The target was the cyclin-dependent kinases regulatory subunit.

Target sequence: MAANPAAGKDVNHKLEEYIEKIHYSDRYSDDDYEYRHVILPKQLLKMVPKQFFNDDDSGTLRLLAEPEWRGIGITQSLGWEHYEVHAPEPHVLLFRRPKDFVAPPQHTNRPKEAAPRRK

Starting minibinder sequence: QNVDFSLMSERKLNALRITKRLVNSGEFTHAYFVFRFLRRRLGLSLSVIRQFLLEEGANRRHVREFFRRYFGQ

The two are predicted to dock like this:
């Protein structure tokens, strides 16, 4: 009996579905920075590694480095930093980027910044 | 309060319009974080932001629900 080749794709499809449900806010700014917030669907939050949470029982994320928040599926351009934690809602990540940030002139037309589904 | 929004900076108006759109669509968690930014970083009071939402045609039921949820009003 041939193994069903779609079984492994079901797991990857669910993860991709959750990543597509990440909600990225419009940008807003003060004099020095532009800001955005990113809201994870709850299913994706359950998949976040436990070492990304504070080591108390608060259930809050710690500040994540760029490879860490990219690793959970957040896709956005260069220069964004996870700069503040809002403890009551751990699924919401707060980002800022200096308004004078200049990305290196390294342009591929491939999705370093994929066009995620928004909803 | 009787703020004249035509005199407000475009940066403040942009964030207020984002908040209005999110309140109208019922995306209150998103709206709350832009609202929080308006208060903390741009220094607008709760009453000024509420005035903007009500005067600029936000859905009044949604405005009432948003403020009740986050501020007990």
């Amino acid at each position: 009996m041939a193994a069903n080749p779609a079984a492994g794709k079901d797991v990857n499809h669910k993860l991709e579905e959750y990543i597509e449900k990440i909600h990225y806010s419009d940008r807003y700014s003060d004099d020095d920075y532009e800001y955005r917030h990113v809201i994870l669907p709850k299913q994706l939050l359950k998949m976040v590694p436990k070492q990304f949470f504070n080591d108390d029982d608060s259930g809050t994320l710690r500040l994540l480095a760029e490879p860490e928040w990219r690793g959970i599926g957040i896709t956005q351009s260069l220069g964004w930093e996870h700069y503040e934690v809002h403890a009551p809602e751990p699924h919401v990540l707060l980002f800022r980027r200096p308004k004078d940030f200049v990305a290196p002139p390294q342009h591929t037309n491939r999705p370093k910044e994929a066009a995620p589904r928004r909803k | 309060q009787n703020v004249d929004f035509s005199l407000m900076s475009e940066r403040k108006l942009n964030a207020l319009r984002i908040t209005k759109r999110l309140v109208n669509s019922g995306e209150f968690t998103h709206a709350y974080f832009v609202f929080r930014f308006l208060r903390r970083r741009l220094g607008l009071s709760l009453s000024v932001i509420r005035q903007f939402l009500l005067e600029e045609g936000a859905n009044r039921r949604h405005v009432r629900e948003f403020f009740r949820r986050y501020f007990g009003q």

All structures and binding outcomes below were predicted in silico from a model's assessment of the interface, and none was measured.

The starting design served as the initial template, and its H30T mutant had a much lower predicted affinity. In the template, H30 on the binder's helix 2 hydrogen-bonded to target H23 and H37 and lay against I39. The mutant could not be placed reliably on the target. Threonine is probably too short to reach both histidines, and it has no ring to lay against them.

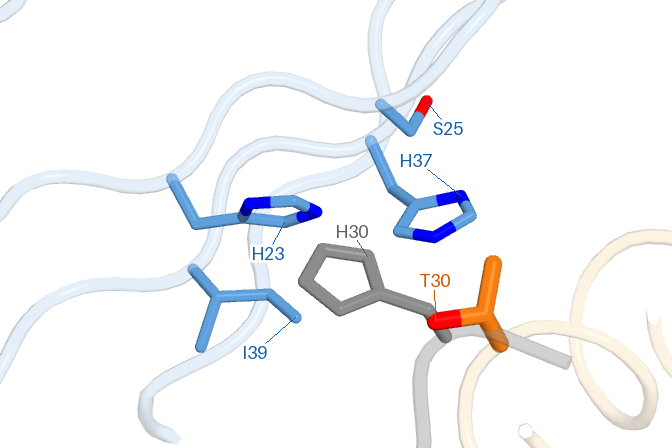
The H30T edit is shown with target H23, S25, H37 and I39, with the old side chain in gray, the new one in orange and target residues in blue. In every panel, a dashed line is a polar contact in that particular model; only those that persist from model to model count as bonds in the text.

F37G was computed to be unfavorable. Two turns further along helix 2, the binder's phenylalanine had rested on target Y28, S29 and Y35. Glycine left no side chain to cover this aromatic patch and may also have loosened the helix, although the modelled complex was too uncertain to show either effect.

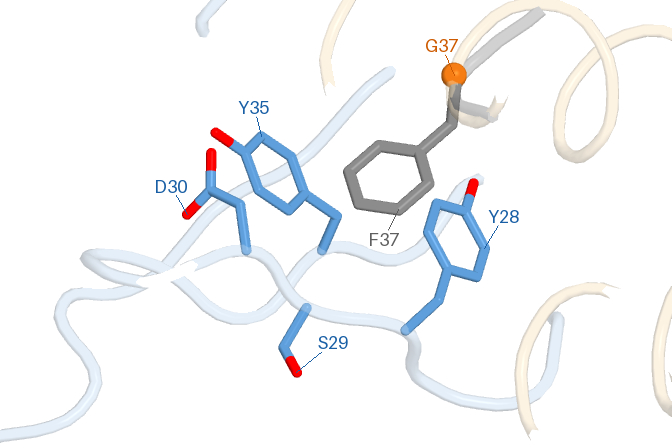
F37G is laid onto the template's pose, beside target Y28, S29, D30 and Y35.

With Y32R/F37L, predicted affinity decreased sharply. Binder Y32 had only grazed target H86, whereas F37 had lain against two target tyrosines, and no dependable binding mode emerged for the mutant. Leucine may be a poor substitute for a flat ring, but its effect could not be separated from that of the new arginine.

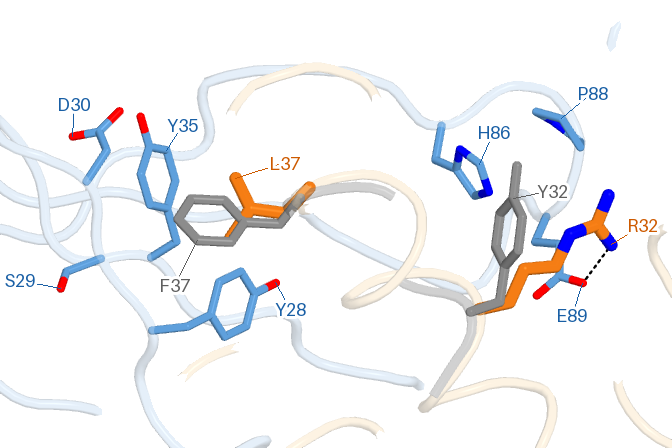
Y32R/F37L is shown with target Y28, Y35, H86, E89 and their neighbors.

The predicted effect of F37Y was strongly negative. This edit added only a hydroxyl to the ring that met target Y28, S29 and Y35, yet the binder's position became uncertain. One possible reading is that the site offered the hydroxyl neither room nor a hydrogen-bond partner.

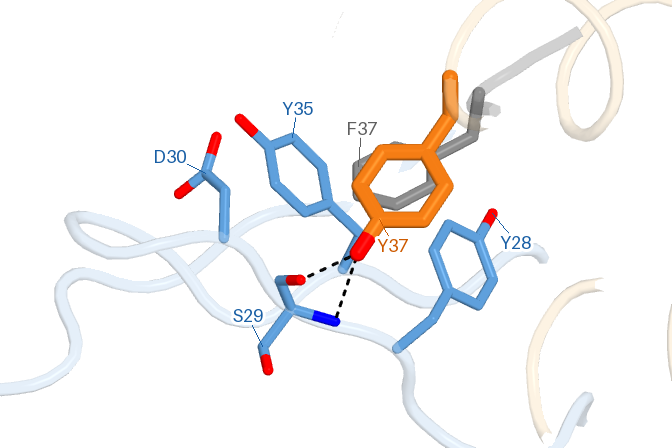
F37Y appears among target Y28, S29, D30 and Y35.

R36I/R41L was computed to be highly unfavorable. Both arginines had reached from binder helix 2 to form salt bridges with target E84, with R41 also lying near the like-charged target R96. The mutant yielded no trustworthy complex. Aliphatic side chains cannot pair with a carboxylate, which plausibly accounted for the loss, though the share of each edit was unknown.

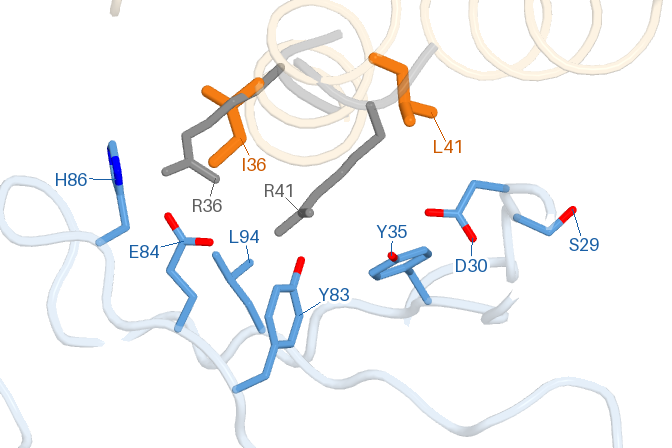
R36I/R41L is shown with target residues including D30, Y35, E84 and H86.

Predicted affinity was lower for F33V/F37Y. In the template, binder F33 spread across target H37, H86, E89, V92 and L94, a surface that valine would be expected to cover poorly. The decrease was nevertheless smaller than with F37Y alone, and without a reliable structure for either mutant the difference went unexplained.

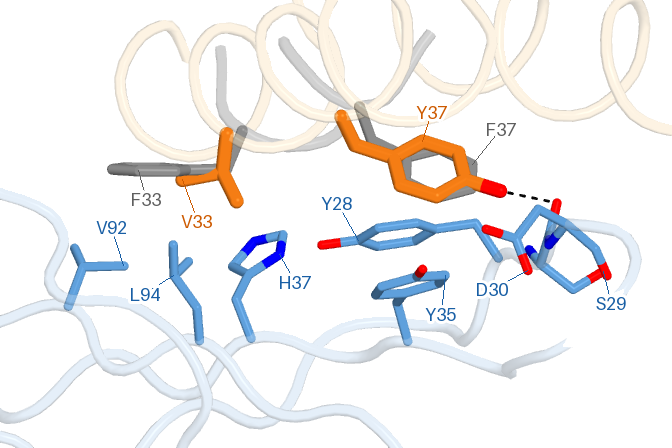
F33V/F37Y is drawn with target residues including Y28, Y35, H37, V92 and L94.

For R21S/V34I, the predicted effect was negative. R21 on binder helix 1 had formed a salt bridge with target D26, while V34 on helix 2 touched target Y28. Either the missing charge or crowding by the extra carbon of isoleucine could have been responsible, and the mutant's placement was too doubtful to distinguish them.

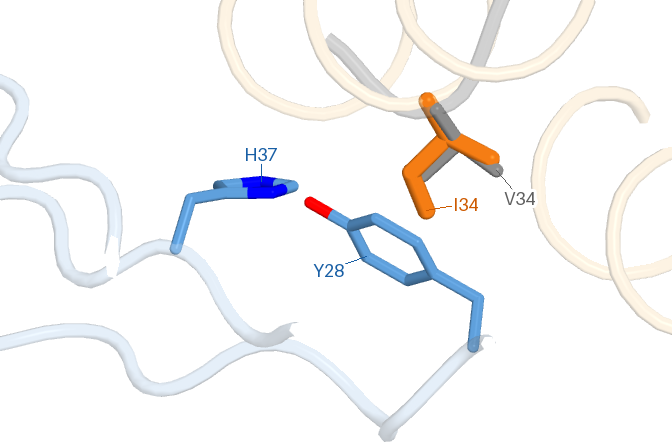
The V34I edit is shown beside target Y28 and H37.

F37Q decreased predicted affinity greatly. No convincing complex was obtained once a flexible amide replaced the binder ring that had faced target Y28 and Y35, consistent with a preference for a largely nonpolar surface there. The contacts did not reveal why glutamine and tyrosine cost more than glycine. The starting design remained the template.

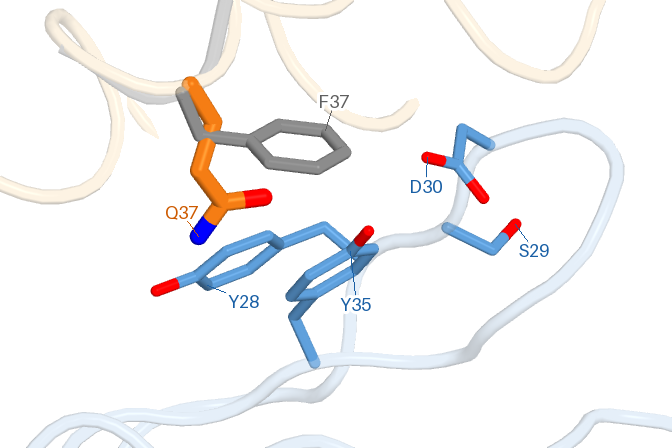
F37Q is overlaid on the template's pose, with target Y28, S29, D30 and Y35.

R11N gave a much higher predicted affinity and became the new template. On binder helix 1, the arginine had lain along target S29 and D30 and formed a salt bridge with D31. Asparagine preserved the packing and made hydrogen bonds to target D31 and the backbone of D30, while binder F37 also came into contact with D30. The shorter side chain probably let this acidic loop settle closer to both helices, outweighing the lost ion pair.

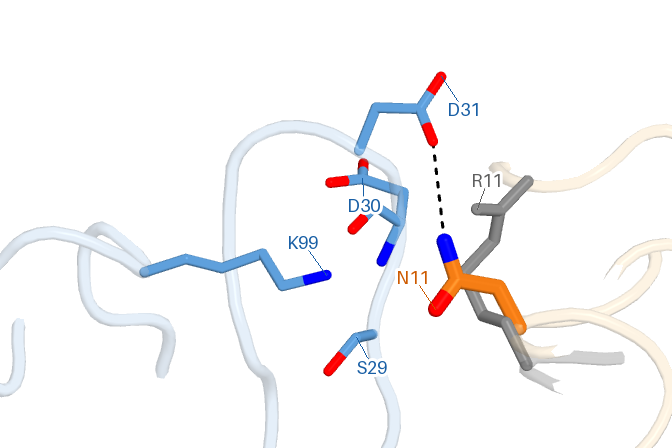
R11N is shown with target S29, D30, D31 and K99.

N14G/F33P left predicted affinity essentially unchanged and was not carried forward. Binder N14 had only brushed target R27 and Y28, and glycine made no lasting contact. Proline kept the packing of F33 against target H37, H86 and L94, but not E89 or V92. Meanwhile, binder I18 shifted from target D26 to Y28, binder T29 reached target E89, and the backbone of binder H30 hydrogen-bonded to target H37. These adjustments may have compensated for a residue that usually strains a helix.

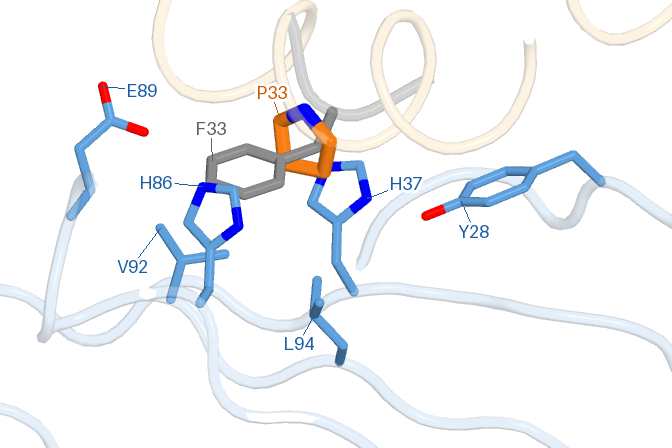
The F33P edit is drawn with target Y28, H37, H86, E89, V92 and L94.

I18V/R36L had a strongly negative predicted effect. Valine still touched target D26, as the binder's isoleucine had, but leucine gave up the salt bridge to target E84 and made only glancing contact with H86. The lost charge pair was the more obvious explanation, although neither edit was tested alone.

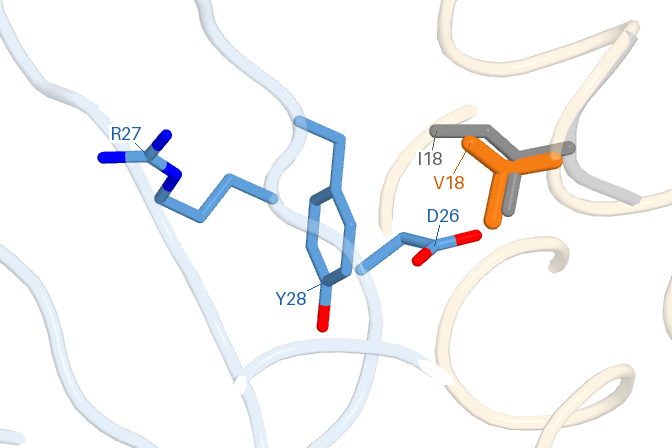
The I18V edit appears beside target D26, R27 and Y28.

Predicted affinity decreased with A15I. The alanine on binder helix 1 had scarcely reached target Y28, and isoleucine packed against it. However, binder N11 lost its packing on target S29 and D30, and its hydrogen bond to the target backbone moved from D30 to S29. The added bulk seems to have gained one contact by disturbing a more useful arrangement a turn away.

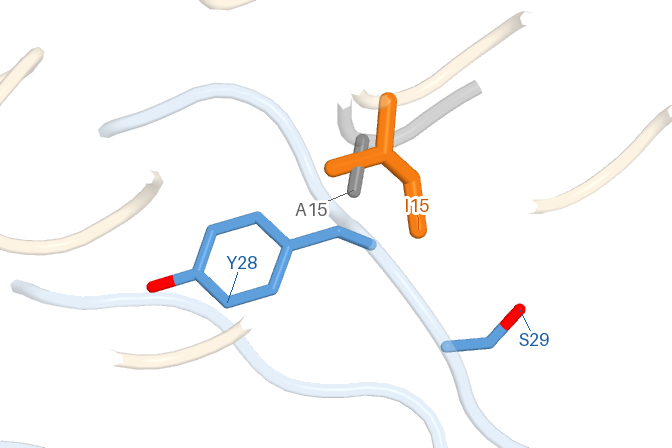
A15I is shown next to target Y28 and S29.

R41E was computed to be roughly neutral, and the template kept its arginine. The charge reversal removed a salt bridge to target E84 and a likely repulsion from target R96, while placing the new carboxylate near target D30. Attraction and repulsion at R41 may have nearly cancelled, and binder R36 and R40 were still available to pair with E84.

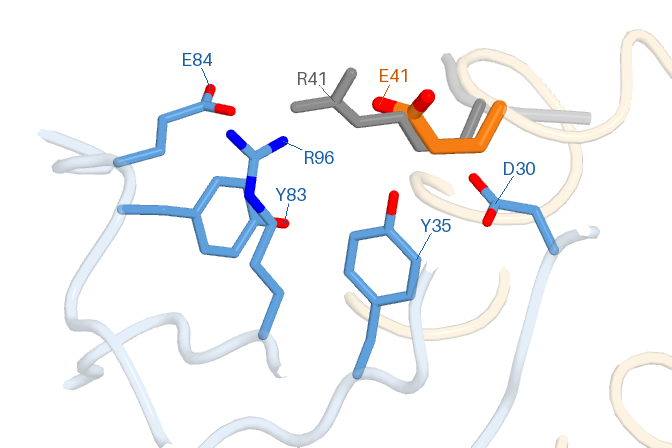
R41E is drawn among target D30, Y35, Y83, E84 and R96.

With F35V/Y70R, predicted affinity increased, and both edits joined N11 in the template. Position 35 on binder helix 2 had no persistent target contact with either side chain. On helix 4, Y70 had been at the edge of contact with target E89, and arginine formed a salt bridge to it. This ion pair was a plausible source of the gain, but an effect of V35 on the binder's own packing could not be excluded.

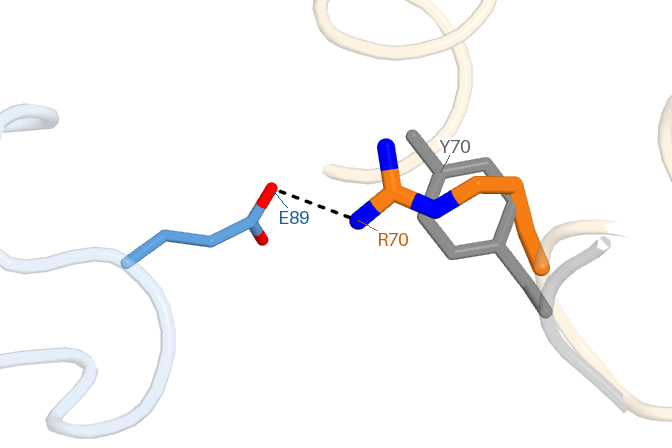
The Y70R edit is shown with target E89.

N11H made little difference to predicted affinity and was not retained. Like the binder's asparagine, histidine hydrogen-bonded to target D31 and the D30 backbone, and it added hydrogen bonds to S29 and packing against D31. The loop evidently accommodated another compact polar residue, but the richer network brought no clear computed benefit.

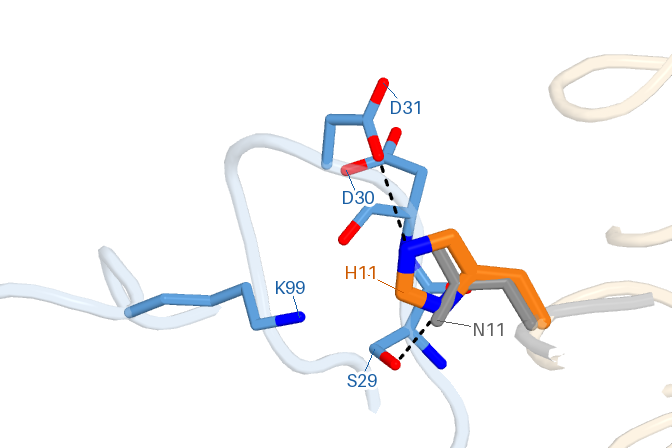
N11H appears with target S29, D30, D31 and K99.

Predicted affinity held about level with F37W, so phenylalanine stayed in the template. Tryptophan covered the same target residues, Y28, S29, D30 and Y35, while binder L42 lost contact with target D30. The site thus appeared to accept a larger flat ring, in contrast to the hydroxyl-bearing tyrosine, although that had been tested on the starting design.

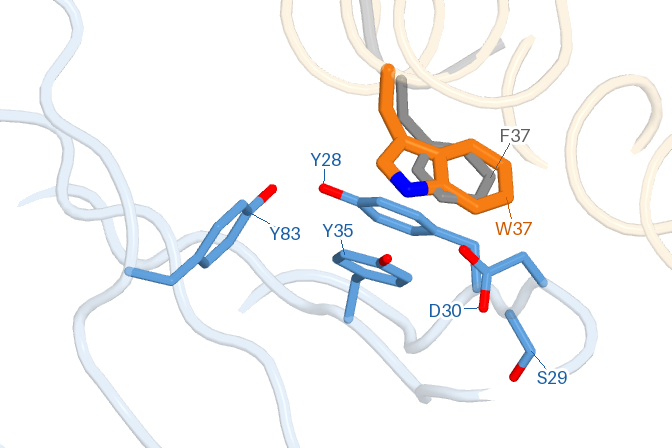
F37W is shown among target Y28, S29, D30, Y35 and Y83.

F37I was computed to be very unfavorable. Isoleucine still met target Y28 and Y35 but no longer reached S29 or D30. Elsewhere on helix 2, binder Y32 lost its packing and R36 its hydrogen bond with target H86, and binder R41 traded its salt bridge with target E84 for contact with D30. Binder H30 gained packing on target H37. Hydrophobicity alone was apparently insufficient, perhaps because a branched side chain seats the helix differently from a ring.

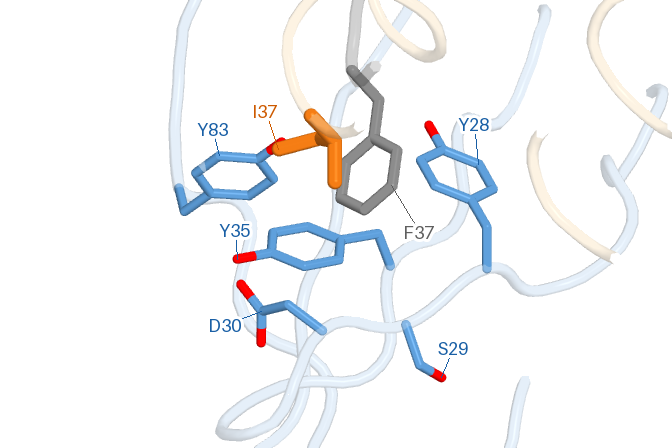
F37I is drawn with target Y28, S29, D30, Y35 and Y83.

For I18W/R36K, predicted affinity was far lower. Tryptophan extended the contact of binder position 18 from target D26 to S25, Y28 and H37, while lysine kept the salt bridge to target E84 but lost arginine's hydrogen bond and packing with H86. Binder R41 gained contact with target Y35, but the links from binder N11, R21 and V34 to target D31, D26 and Y28, respectively, disappeared. The bulky indole may have displaced its neighbors, lysine may have been an incomplete substitute for arginine, or both.

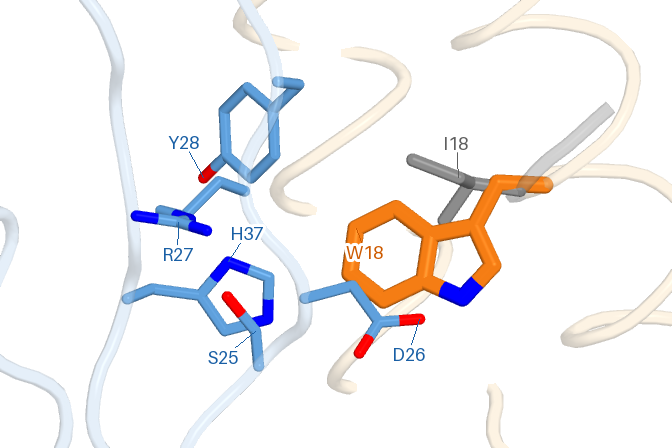
The I18W edit is shown with target S25, D26, R27, Y28 and H37.

The predicted effect of L7E/N11D was negligible, and the template was left as it was. Position 7, in a binder loop, made no sustained target contact before or after. Aspartate at position 11 still lay against target S29 and D30, but it lacked asparagine's hydrogen bonds and sat near the like-charged target D31. A new salt bridge to target K99 may have offset these costs.

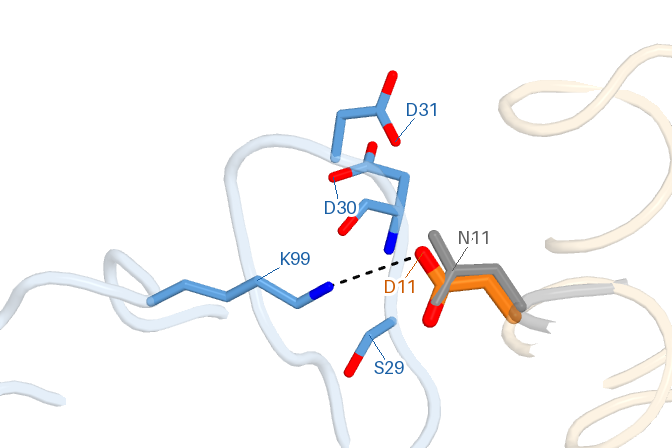
The N11D edit appears beside target S29, D30, D31 and K99.

The best-ranked design of the series was R11N/F35V/Y70R, which had a confidently modelled interface and a much higher predicted affinity than the starting design.

Final minibinder sequence: QNVDFSLMSENKLNALRITKRLVNSGEFTHAYFVVRFLRRRLGLSLSVIRQFLLEEGANRRHVREFFRRRFGQ

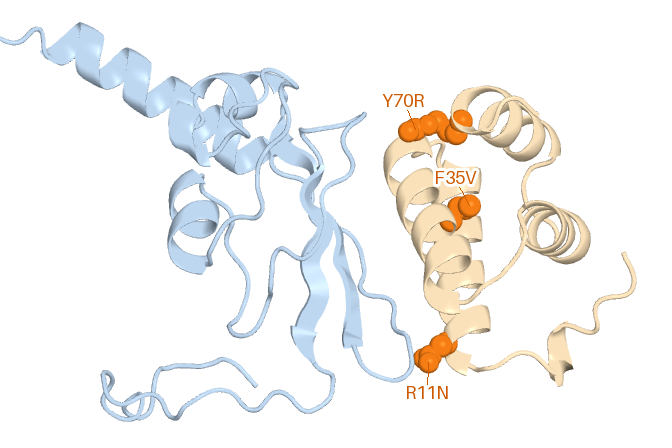
The whole final complex is shown with the target in pale blue, the binder in pale orange and the side chains that differ from the start as orange spheres.

Overall, the predictions favored a binder whose helix 2 laid rings against the target's strands and adjoining loops. Binder H30 met target H23, H37 and I39, and threonine did not replace it. Position 37 called for phenylalanine or tryptophan against target Y28 and Y35, whereas glycine, glutamine, isoleucine and tyrosine all lowered predicted affinity. Binder F33 covered the patch around target H37 and L94, although proline was tolerated there in a double mutant. On helix 1, a compact polar residue at position 11 suited the target's S29 to D31 loop much better than arginine, with asparagine, histidine and, alongside L7E, aspartate faring similarly.

Around this core, the favored design paired binder R21 with target D26, binder R36 and R40 with target E84, and binder R70, introduced together with V35, with target E89. Every mutant that replaced R36 had a much lower predicted affinity, though each carried a second edit, while R41 tolerated charge reversal. The predictions also argued against extra bulk at binder position 15 and possibly 18, where new packing on target Y28 came with the loss of existing polar contacts.